The target is an ArnR1-like winged helix-turn-helix domain-containing protein from Methanobrevibacter arboriphilus, possibly just one domain of it: MDIKKDFHNEISFIKAGKYRSLIISDINDKFKTPTEISKSLKIPMRETSRALKELKDHDILEVLDETVKKGRLYKLTPKGFEILKILKNNKYF

The starting binder is an antibody Fv: VH: EVQLLESGGGLVRPGGSLRLSCAASEFTLSKYYMVWVRQAPGKGLEWVSAIYNDDGIIYYADSVKSRFTISRDNSKNTLYLQMNSLRAEDTAVYYCARASKKTTDIFDLWGRGTLVTVSS VL: QSVLTQPPSVSAAPGQKVAVSCSGSSSNNGRLIVSWYQQLPGTAPKLLIYDSTKRPSGIPDRFSGSKSGTSATLGITGLQTGDEADYYCGTWELSSFSYVFGGGTRLTVL

The two are predicted to dock like this:
């Protein structure tokens, strides 16, 4: 079993944003582009991009290739993956 | 120079224990995702375990789960792998490696490896 | 857990080119993103290609990577005897955050 933290500050951050929890849940165990997330969740691209940047800045997501200008692939970091598990386990969805 | 150096390998009987060390030079080990990778004689690479930077999130391959424990000592800038209940199939060269800060998906620095032989 | 399949061996003469394939089942939304590692005889692996197509600093441009769907390819041109090594692809299995290597490909330069 992995050692885990409760991540209470990160969970508060995610809950404070309108789309943050939805986005991390939509990405899940996949690589996704902002367009794919926007279409899947029916969230405008502007809001999708802003939330992705905020999640990345908090080390919840990472980009596979920082040099790509359009169609960047995002994935959960290990921290993001553990937070998603906590949110699912505590039925915050 | 920036490097990783493993130690602590040797010959051990089945059911025995060993602790491997991986000393990091000229970078702060706790700021990186660190992994153990092993290679049985004549075989390919197998990922064993990882510890994520300051968050301390830990993952294990199913083949070693509950028997192996990854840890680090930040004051010594050293990564460890405690190996218990060793089996013949654990015989391998064990490498430590560092994940790039740009993405956790790549191992950009590797040690030279240390040999563990599990034999009766 | 995902399996990455590589041919066990490839060979070509000095100056020629080869391709090493890496294919896998996709749990990552139909995408395979790999790193490639070179292991010279008796040495530790070295990162050769990341994000399927990118070269780290210090890797010559005769090493290249490409991808298509659930497959990735390492290309080596202008083969040199010093390229004789084992080559591994690797990727994260994101459903469990475990890392998977391909079985490796032995390159012989004849």
């Amino acid at each position: 079993m992995d050692i885990k933290k409760d991540f209470h500050n990160e969970i508060s951050f995610i809950k404070a944003g309108k789309y943050r929890s939805l986005i991390i849940s939509d990405i899940n165990d996949k690589f996704k582009t902002p367009t794919e997330i926007s279409k899947s969740l029916k969230i405008p691209m502007r809001e999708t991009s802003r939330a992705l940047k905020e999640l990345k800045d908090h080390d919840i997501l990472e980009v596979l290739d920082e040099t790509v200008k359009k169609g960047r692939l995002y994935k959960l970091t290990p921290k993001g993956f553990e937070i998603l598990k906590i949110l699912k386990n505590n039925k915050y969805f | 120079e920036v490097q990783l150096l493993e130690s602590g390998g040797g010959l051990v009987r089945p059911g025995g224990s060993l602790r491997l060390s991986c000393a990091a030079s000229e970078f702060t080990l706790s700021k990186y995702y660190m992994v153990w990778v092993r290679q049985a004689p004549g075989k390919g690479l197998e990922w064993v375990s990882a510890i994520y930077n300051d968050d301390g999130i830990i993952y294990y391959a199913d083949s070693v789960k509950s028997r192996f424990t990854i840890s680090r000592d930040n004051s010594k800038n050293t990564l460890y792998l405690q190996m218990n209940s060793l089996r013949a199939e654990d015989t391998a060269v064990y490498y430590c490696a560092r994940a790039s800060k740009k993405t956790t998906d790549i191992f950009d620095l590797w040690g030279r490896g240390t040999l563990v032989t599990v034999s009766s | 857990q995902s399996v990455l399949t590589q041919p066990p061996s490839v060979s070509a003469a000095p100056g020629q080119k080869v391709a090493v394939s890496c294919s896998g089942s996709s749990s990552n939304n139909g995408r395979l993103i790999v790193s490639w590692y070179q292991q010279l005889p008796g040495t530790a692996p070295k990162l050769l290609i990341y994000d399927s197509t990118k070269r780290p600093s210090g890797i010559p441009d005769r090493f290249s990577g490409s991808k298509s769907g659930t497959s990735a390819t390492l290309g080596i041109t202008g083969l040199q005897t010093g390229d004789e090594a084992d080559y591994y692809c690797g990727t994260w299995e994101l459903s469990s955050f475990s890392y998977v290597f391909g079985g490796g490909t032995r390159l012989t330069v004849l």

The site runs from a loop carrying D29, K30 and F31, across strand residues E62, K75 and L76, to a helix presenting P78, K79, F81 and E82. H: and L: mark heavy and light chain residues, numbered sequentially along each chain, and unprefixed residues belong to the target. All structures and binding changes here are computed, and none has been checked by experiment. Each design is built on and compared with the template, meaning the best sequence so far.

Design 1 combines H:D55R, L:N28Q and L:R31N, and is computed to be strongly unfavorable. In the template, H:D55 pairs with K5 and K79, L:N28 rests on F31, and L:R31 binds E36 and the F31 backbone. The variant cannot be placed reliably, but putting arginine between lysines while removing the partner of E36 plausibly costs it.

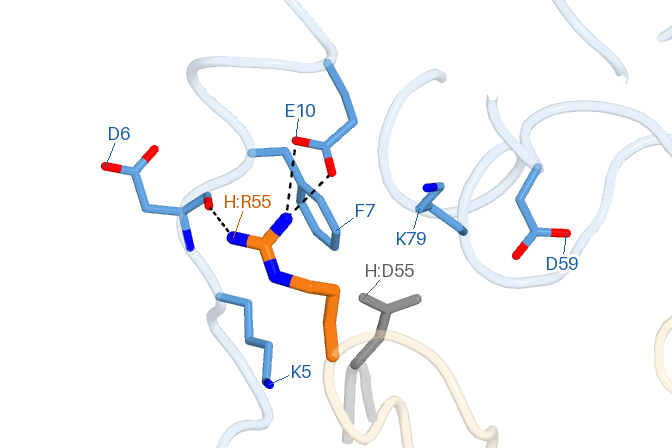
H:D55R near K5, D59 and K79, with the old side chain gray, the new one orange and target residues blue. Only one of the repeated predictions is pictured each time, with dashes for its possible hydrogen bonds; the description keeps to bonds found in a majority of the models.

Design 2, H:I57V with L:L94N, is computed to be very unfavorable. H:I57 normally lies against P78, K79 and E82, and L:L94 against D29, K30, F31 and K75. No trustworthy pose emerges, though shortening one hydrophobic side chain and making the other polar probably weakens the packing.

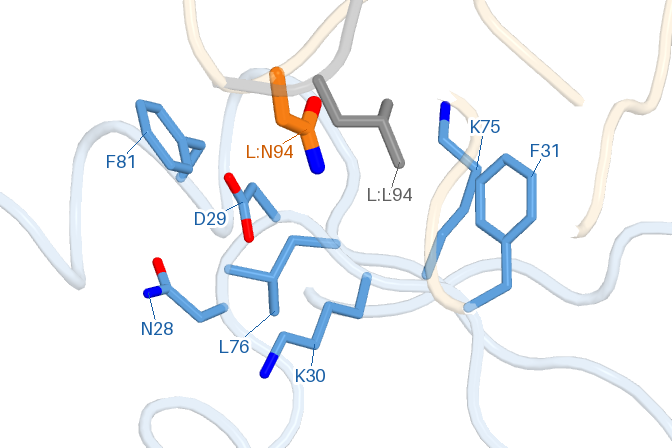
L:L94N with D29, K30, F31 and K75.

For design 3, H:T103S plus L:S95R, the computed effect is unfavorable. The arginine keeps serine's contact with D29 and adds a salt bridge to it, while H:S103 only grazes L64, where threonine had no stable partner. These contacts do not explain the loss.

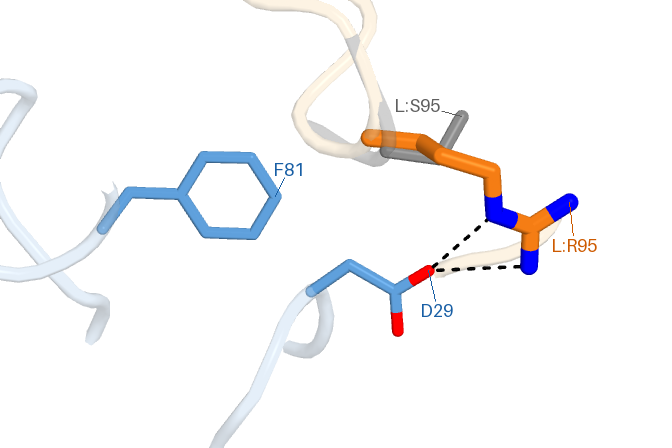
L:S95R beside D29 and F81.

Design 4 makes H:D55Y, H:I58T and L:S95L, a set computed to be heavily unfavorable. Tyrosine hydrogen-bonds to K79 but gives up aspartate's salt bridges to K5 and K79, which seems the likeliest cost. H:58 stays peripheral, and L:95 still touches D29.

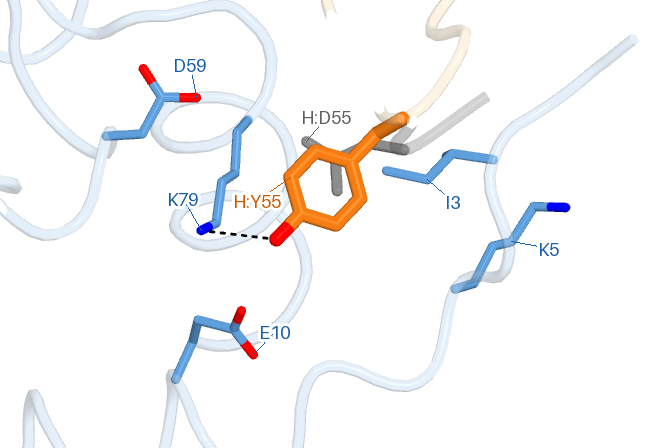
H:D55Y with K5, D59 and K79.

Design 5 pairs H:Y52G with H:Y59L and is computed to be sharply unfavorable. Both CDR-H2 tyrosines lean on P78, and H:Y59 also hydrogen-bonds to E82. The new pose is uncertain, but aromatic rings suit proline well, and losing both presumably matters.

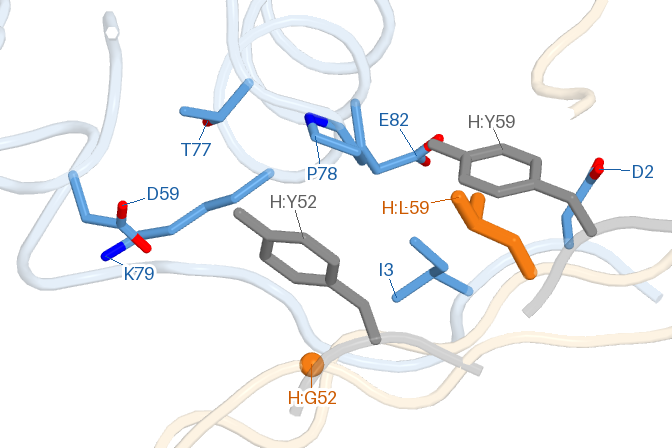
H:Y59L and H:Y52G around P78, K79 and E82.

In design 6, H:T104L, L:R31A and L:S96G together are computed to be very unfavorable. Leucine cannot make threonine's hydrogen bond to E62, and alanine cannot replace arginine's salt bridge to E36. L:S96 only skims F81. Without a dependable pose, blaming the polar losses remains an inference.

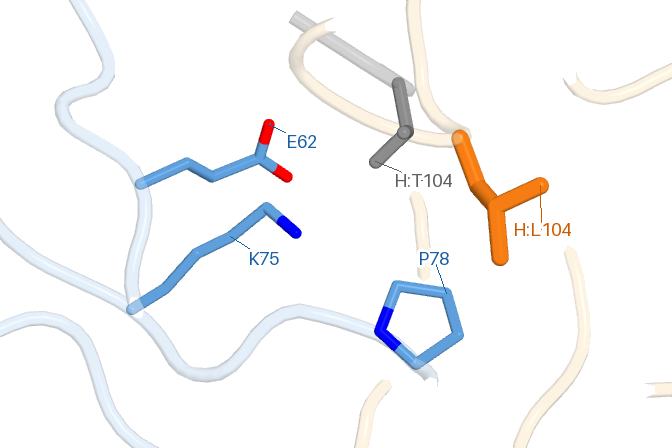
H:T104L laid onto the template's pose, with E62, K75 and P78.

Design 7, H:T103I and L:F97N, is computed to be strongly unfavorable. The CDR-L3 phenylalanine covers T77, P78 and F81, whereas asparagine merely brushes F81, E82 and K85, likely leaving a hydrophobic patch underfilled. L:L94 shifts from K30 and F31 toward L76 and F81, and H:I103 adds only glancing contacts.

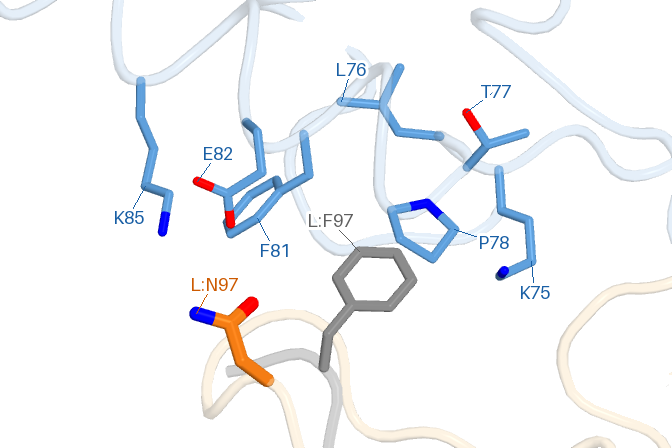
L:F97N with T77, P78 and F81.

Design 8 tries H:Y59S with L:F97H, and the computed change is unfavorable. Serine loses tyrosine's hold on P78 and E82. Histidine keeps a ring against P78 and F81 but drops T77, so both swaps thin the coverage here.

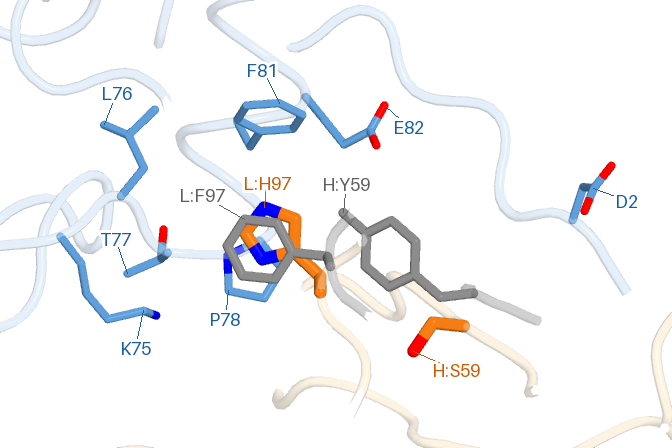
L:F97H and H:Y59S near P78, F81 and E82.

Design 9, H:Y33H with L:F97Y, is computed to be favorable and becomes the template. Tyrosine preserves the packing on T77, P78 and F81 and adds hydrogen bonds to K75 and the L76 backbone, while H:Y59 now reaches F81. H:33 has no lasting contact either way, so the new hydroxyl is the probable, though not isolated, cause.

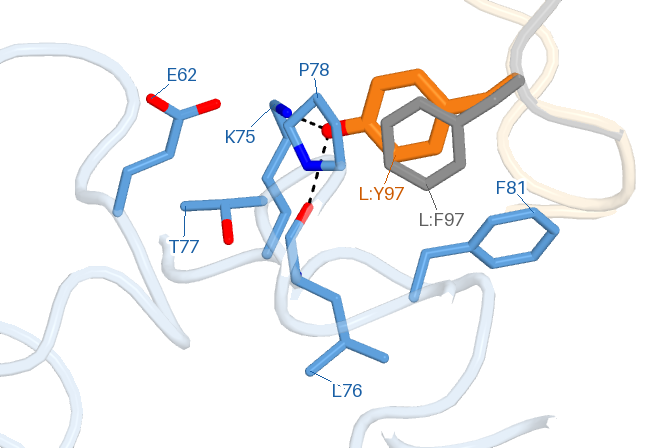
L:F97Y with K75, L76, P78 and F81.

With H:G56H and L:S96Y, design 10 is computed to be heavily unfavorable. Histidine meets K4 where glycine grazed I3, and tyrosine loses serine's faint touch on F81. The H:D55 salt bridge to K79 and the H:Y59 contact with P78 both vanish, suggesting that CDR-H2 is displaced.

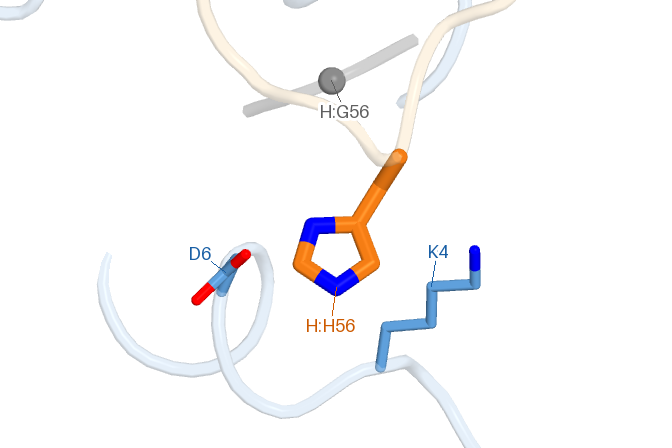
H:G56H near K4 and D6, with the template binder laid onto the new pose.

Design 11 carries H:D55E and L:N29D and is computed to be about neutral, so neither is kept. Glutamate retains the salt bridge to K79 and forms one to K5, in place of a backbone hydrogen bond. L:29 still rests on K30. Either acid seems acceptable at H:55.

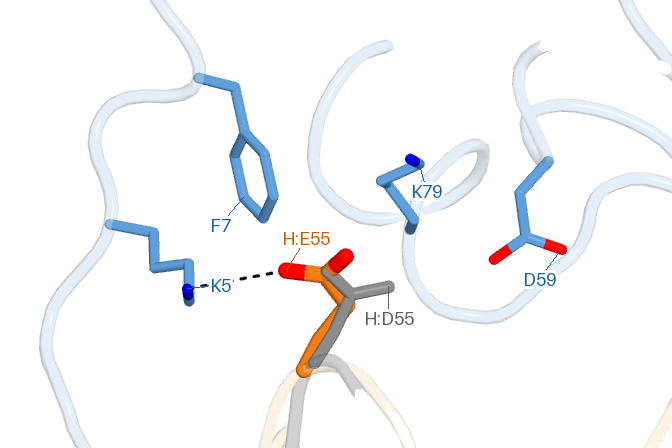
H:D55E with K5 and K79.

Design 12, H:D55S plus L:Y97V, is computed to be very unfavorable. Serine loses the K79 salt bridge and hardly reaches K5. Valine keeps only F81, giving up T77, P78 and both of tyrosine's hydrogen bonds. Either loss could be responsible.

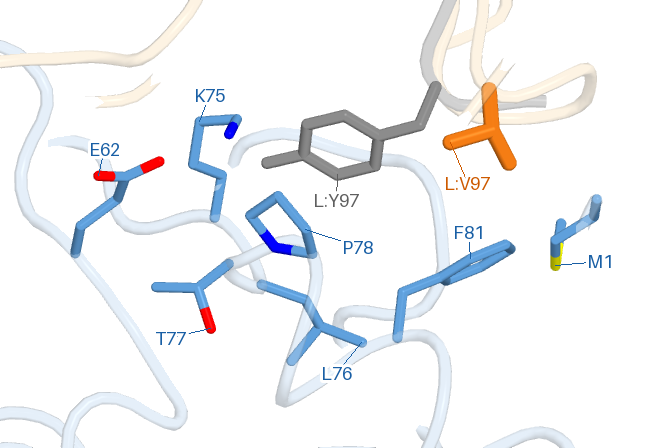
L:Y97V with K75, L76, P78 and F81.

The swaps in design 13, H:N53K and L:K54N, are computed to be favorable, and both join the template. Lysine forms a salt bridge to D59 from a previously idle position, and H:Y52 now hydrogen-bonds to D59 too. L:54 trades its salt bridge to D65 for a hydrogen bond. Engaging D59 is the more plausible gain.

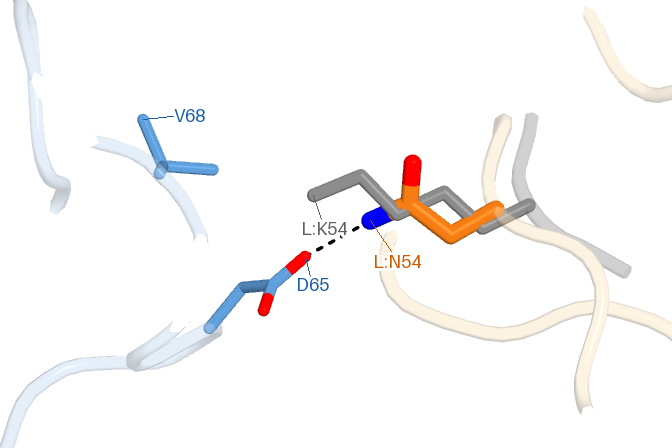
L:K54N beside D65 and V68.

Design 14 combines H:Y59S, H:T103F and L:Y97I, and is computed to be strongly unfavorable. Serine abandons P78, F81 and E82. Isoleucine still packs on the helix but cannot hydrogen-bond to K75 or L76 as tyrosine does. H:103 moves from L64 to D65 and T67, evidently without compensating.

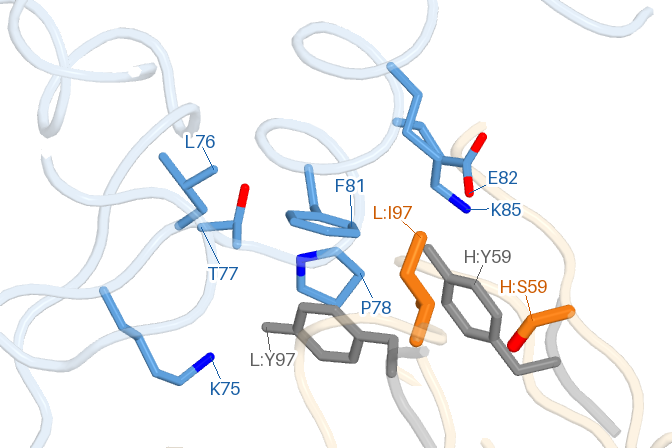
L:Y97I and H:Y59S with K75, P78, F81 and E82.

For design 15, H:G56I and H:D105G, the computed effect is roughly nil, and the template stands. Isoleucine gains packing on K5, while glycine gives up the salt bridge to K75. H:D55 also loses K79, but H:Y59, H:T103 and H:T104 add packing, so gains and losses may cancel.

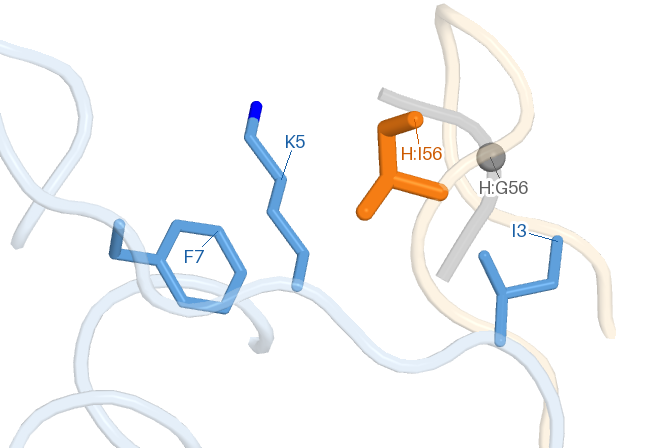
H:G56I with I3, K5 and F7.

Design 16 makes H:K102N, H:D105Q and L:W92L, is computed to be favorable, and takes over as template. Leucine packs on K75, where tryptophan had no stable contact. Glutamine surrenders the K75 salt bridge, and H:102 loses its contact with E66. H:T104 gains P78, L:L94 regains K30 and H:Y59 packs on E82, so better overall fit may outweigh the lost charge pair.

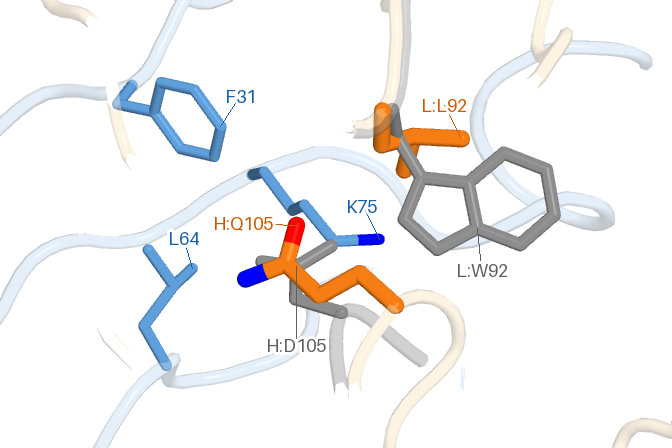
H:D105Q and L:W92L with F31, L64 and K75.

Design 17, H:Y59G with H:T104S, is computed to be sharply unfavorable. Serine preserves threonine's hydrogen bonds to E62 and K75 and its contact with P78. Glycine, however, loses everything tyrosine did at P78, F81 and E82, making it the main suspect. The H:D55 salt bridge to K79 goes too.

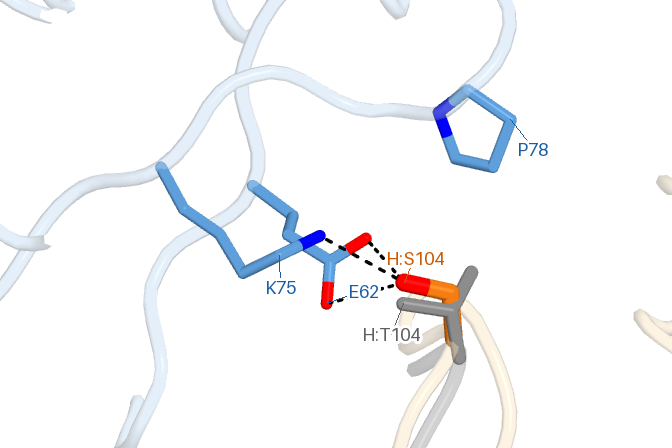
H:T104S with E62, K75 and P78.

Design 18 brings H:I58L, L:L94F and L:S95P, a combination computed to be unfavorable. Phenylalanine keeps leucine's partners except K30, proline adds F81 to D29, and H:58 remains marginal. H:D55 exchanges K79 for K5, and H:Y52 and H:I57 lose some packing, hinting at a poorer fit with no clear single cause.

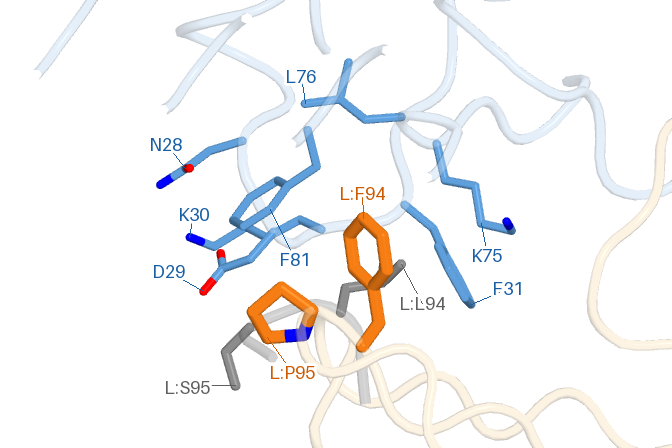
L:L94F and L:S95P with D29, K30, F31 and F81.

The best overall is design 16, carrying H:Y33H, H:N53K, H:K102N, H:D105Q, L:K54N, L:W92L and L:F97Y. It is computed to be far more favorable than the start, with a confidently modelled interface: VH: EVQLLESGGGLVRPGGSLRLSCAASEFTLSKYHMVWVRQAPGKGLEWVSAIYKDDGIIYYADSVKSRFTISRDNSKNTLYLQMNSLRAEDTAVYYCARASKNTTQIFDLWGRGTLVTVSS VL: QSVLTQPPSVSAAPGQKVAVSCSGSSSNNGRLIVSWYQQLPGTAPKLLIYDSTNRPSGIPDRFSGSKSGTSATLGITGLQTGDEADYYCGTLELSSYSYVFGGGTRLTVL

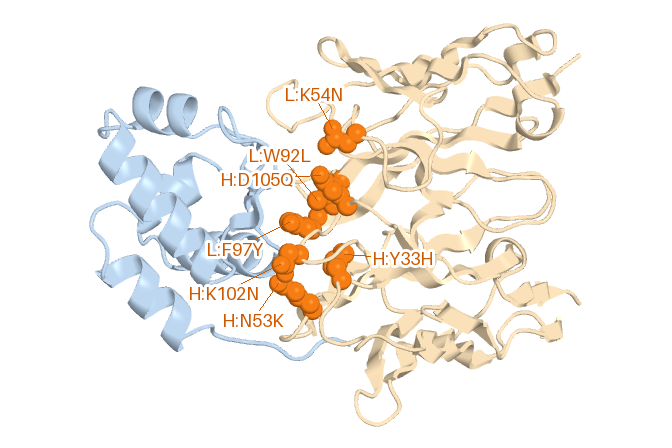
The whole final complex, with the target pale blue, the binder pale orange and side chains that differ from the start as orange spheres.

The predictions favor aromatic and hydrophobic cover around P78 and F81, from H:Y52, H:I57, H:Y59 and L:Y97, with the H:Y59 hydroxyl reaching E82 and that of L:Y97 reaching K75 and the L76 backbone. Around this core they favor matched charges: an acid at H:55 for K79, lysine at H:53 for D59 and arginine at L:31 for E36. A small hydroxyl side chain at H:104 suits E62, and leucines at L:92 and L:94 suit K75 and the neighboring loop.

Since every swap came with others, these preferences are inferences. Still, the predictions argue against shrinking H:59 or L:97, removing the negative charge at H:55, or replacing L:R31. They also caution against judging by salt bridges alone, since design 3 adds one and is computed to be unfavorable, while design 16 gives one up and is computed to be favorable.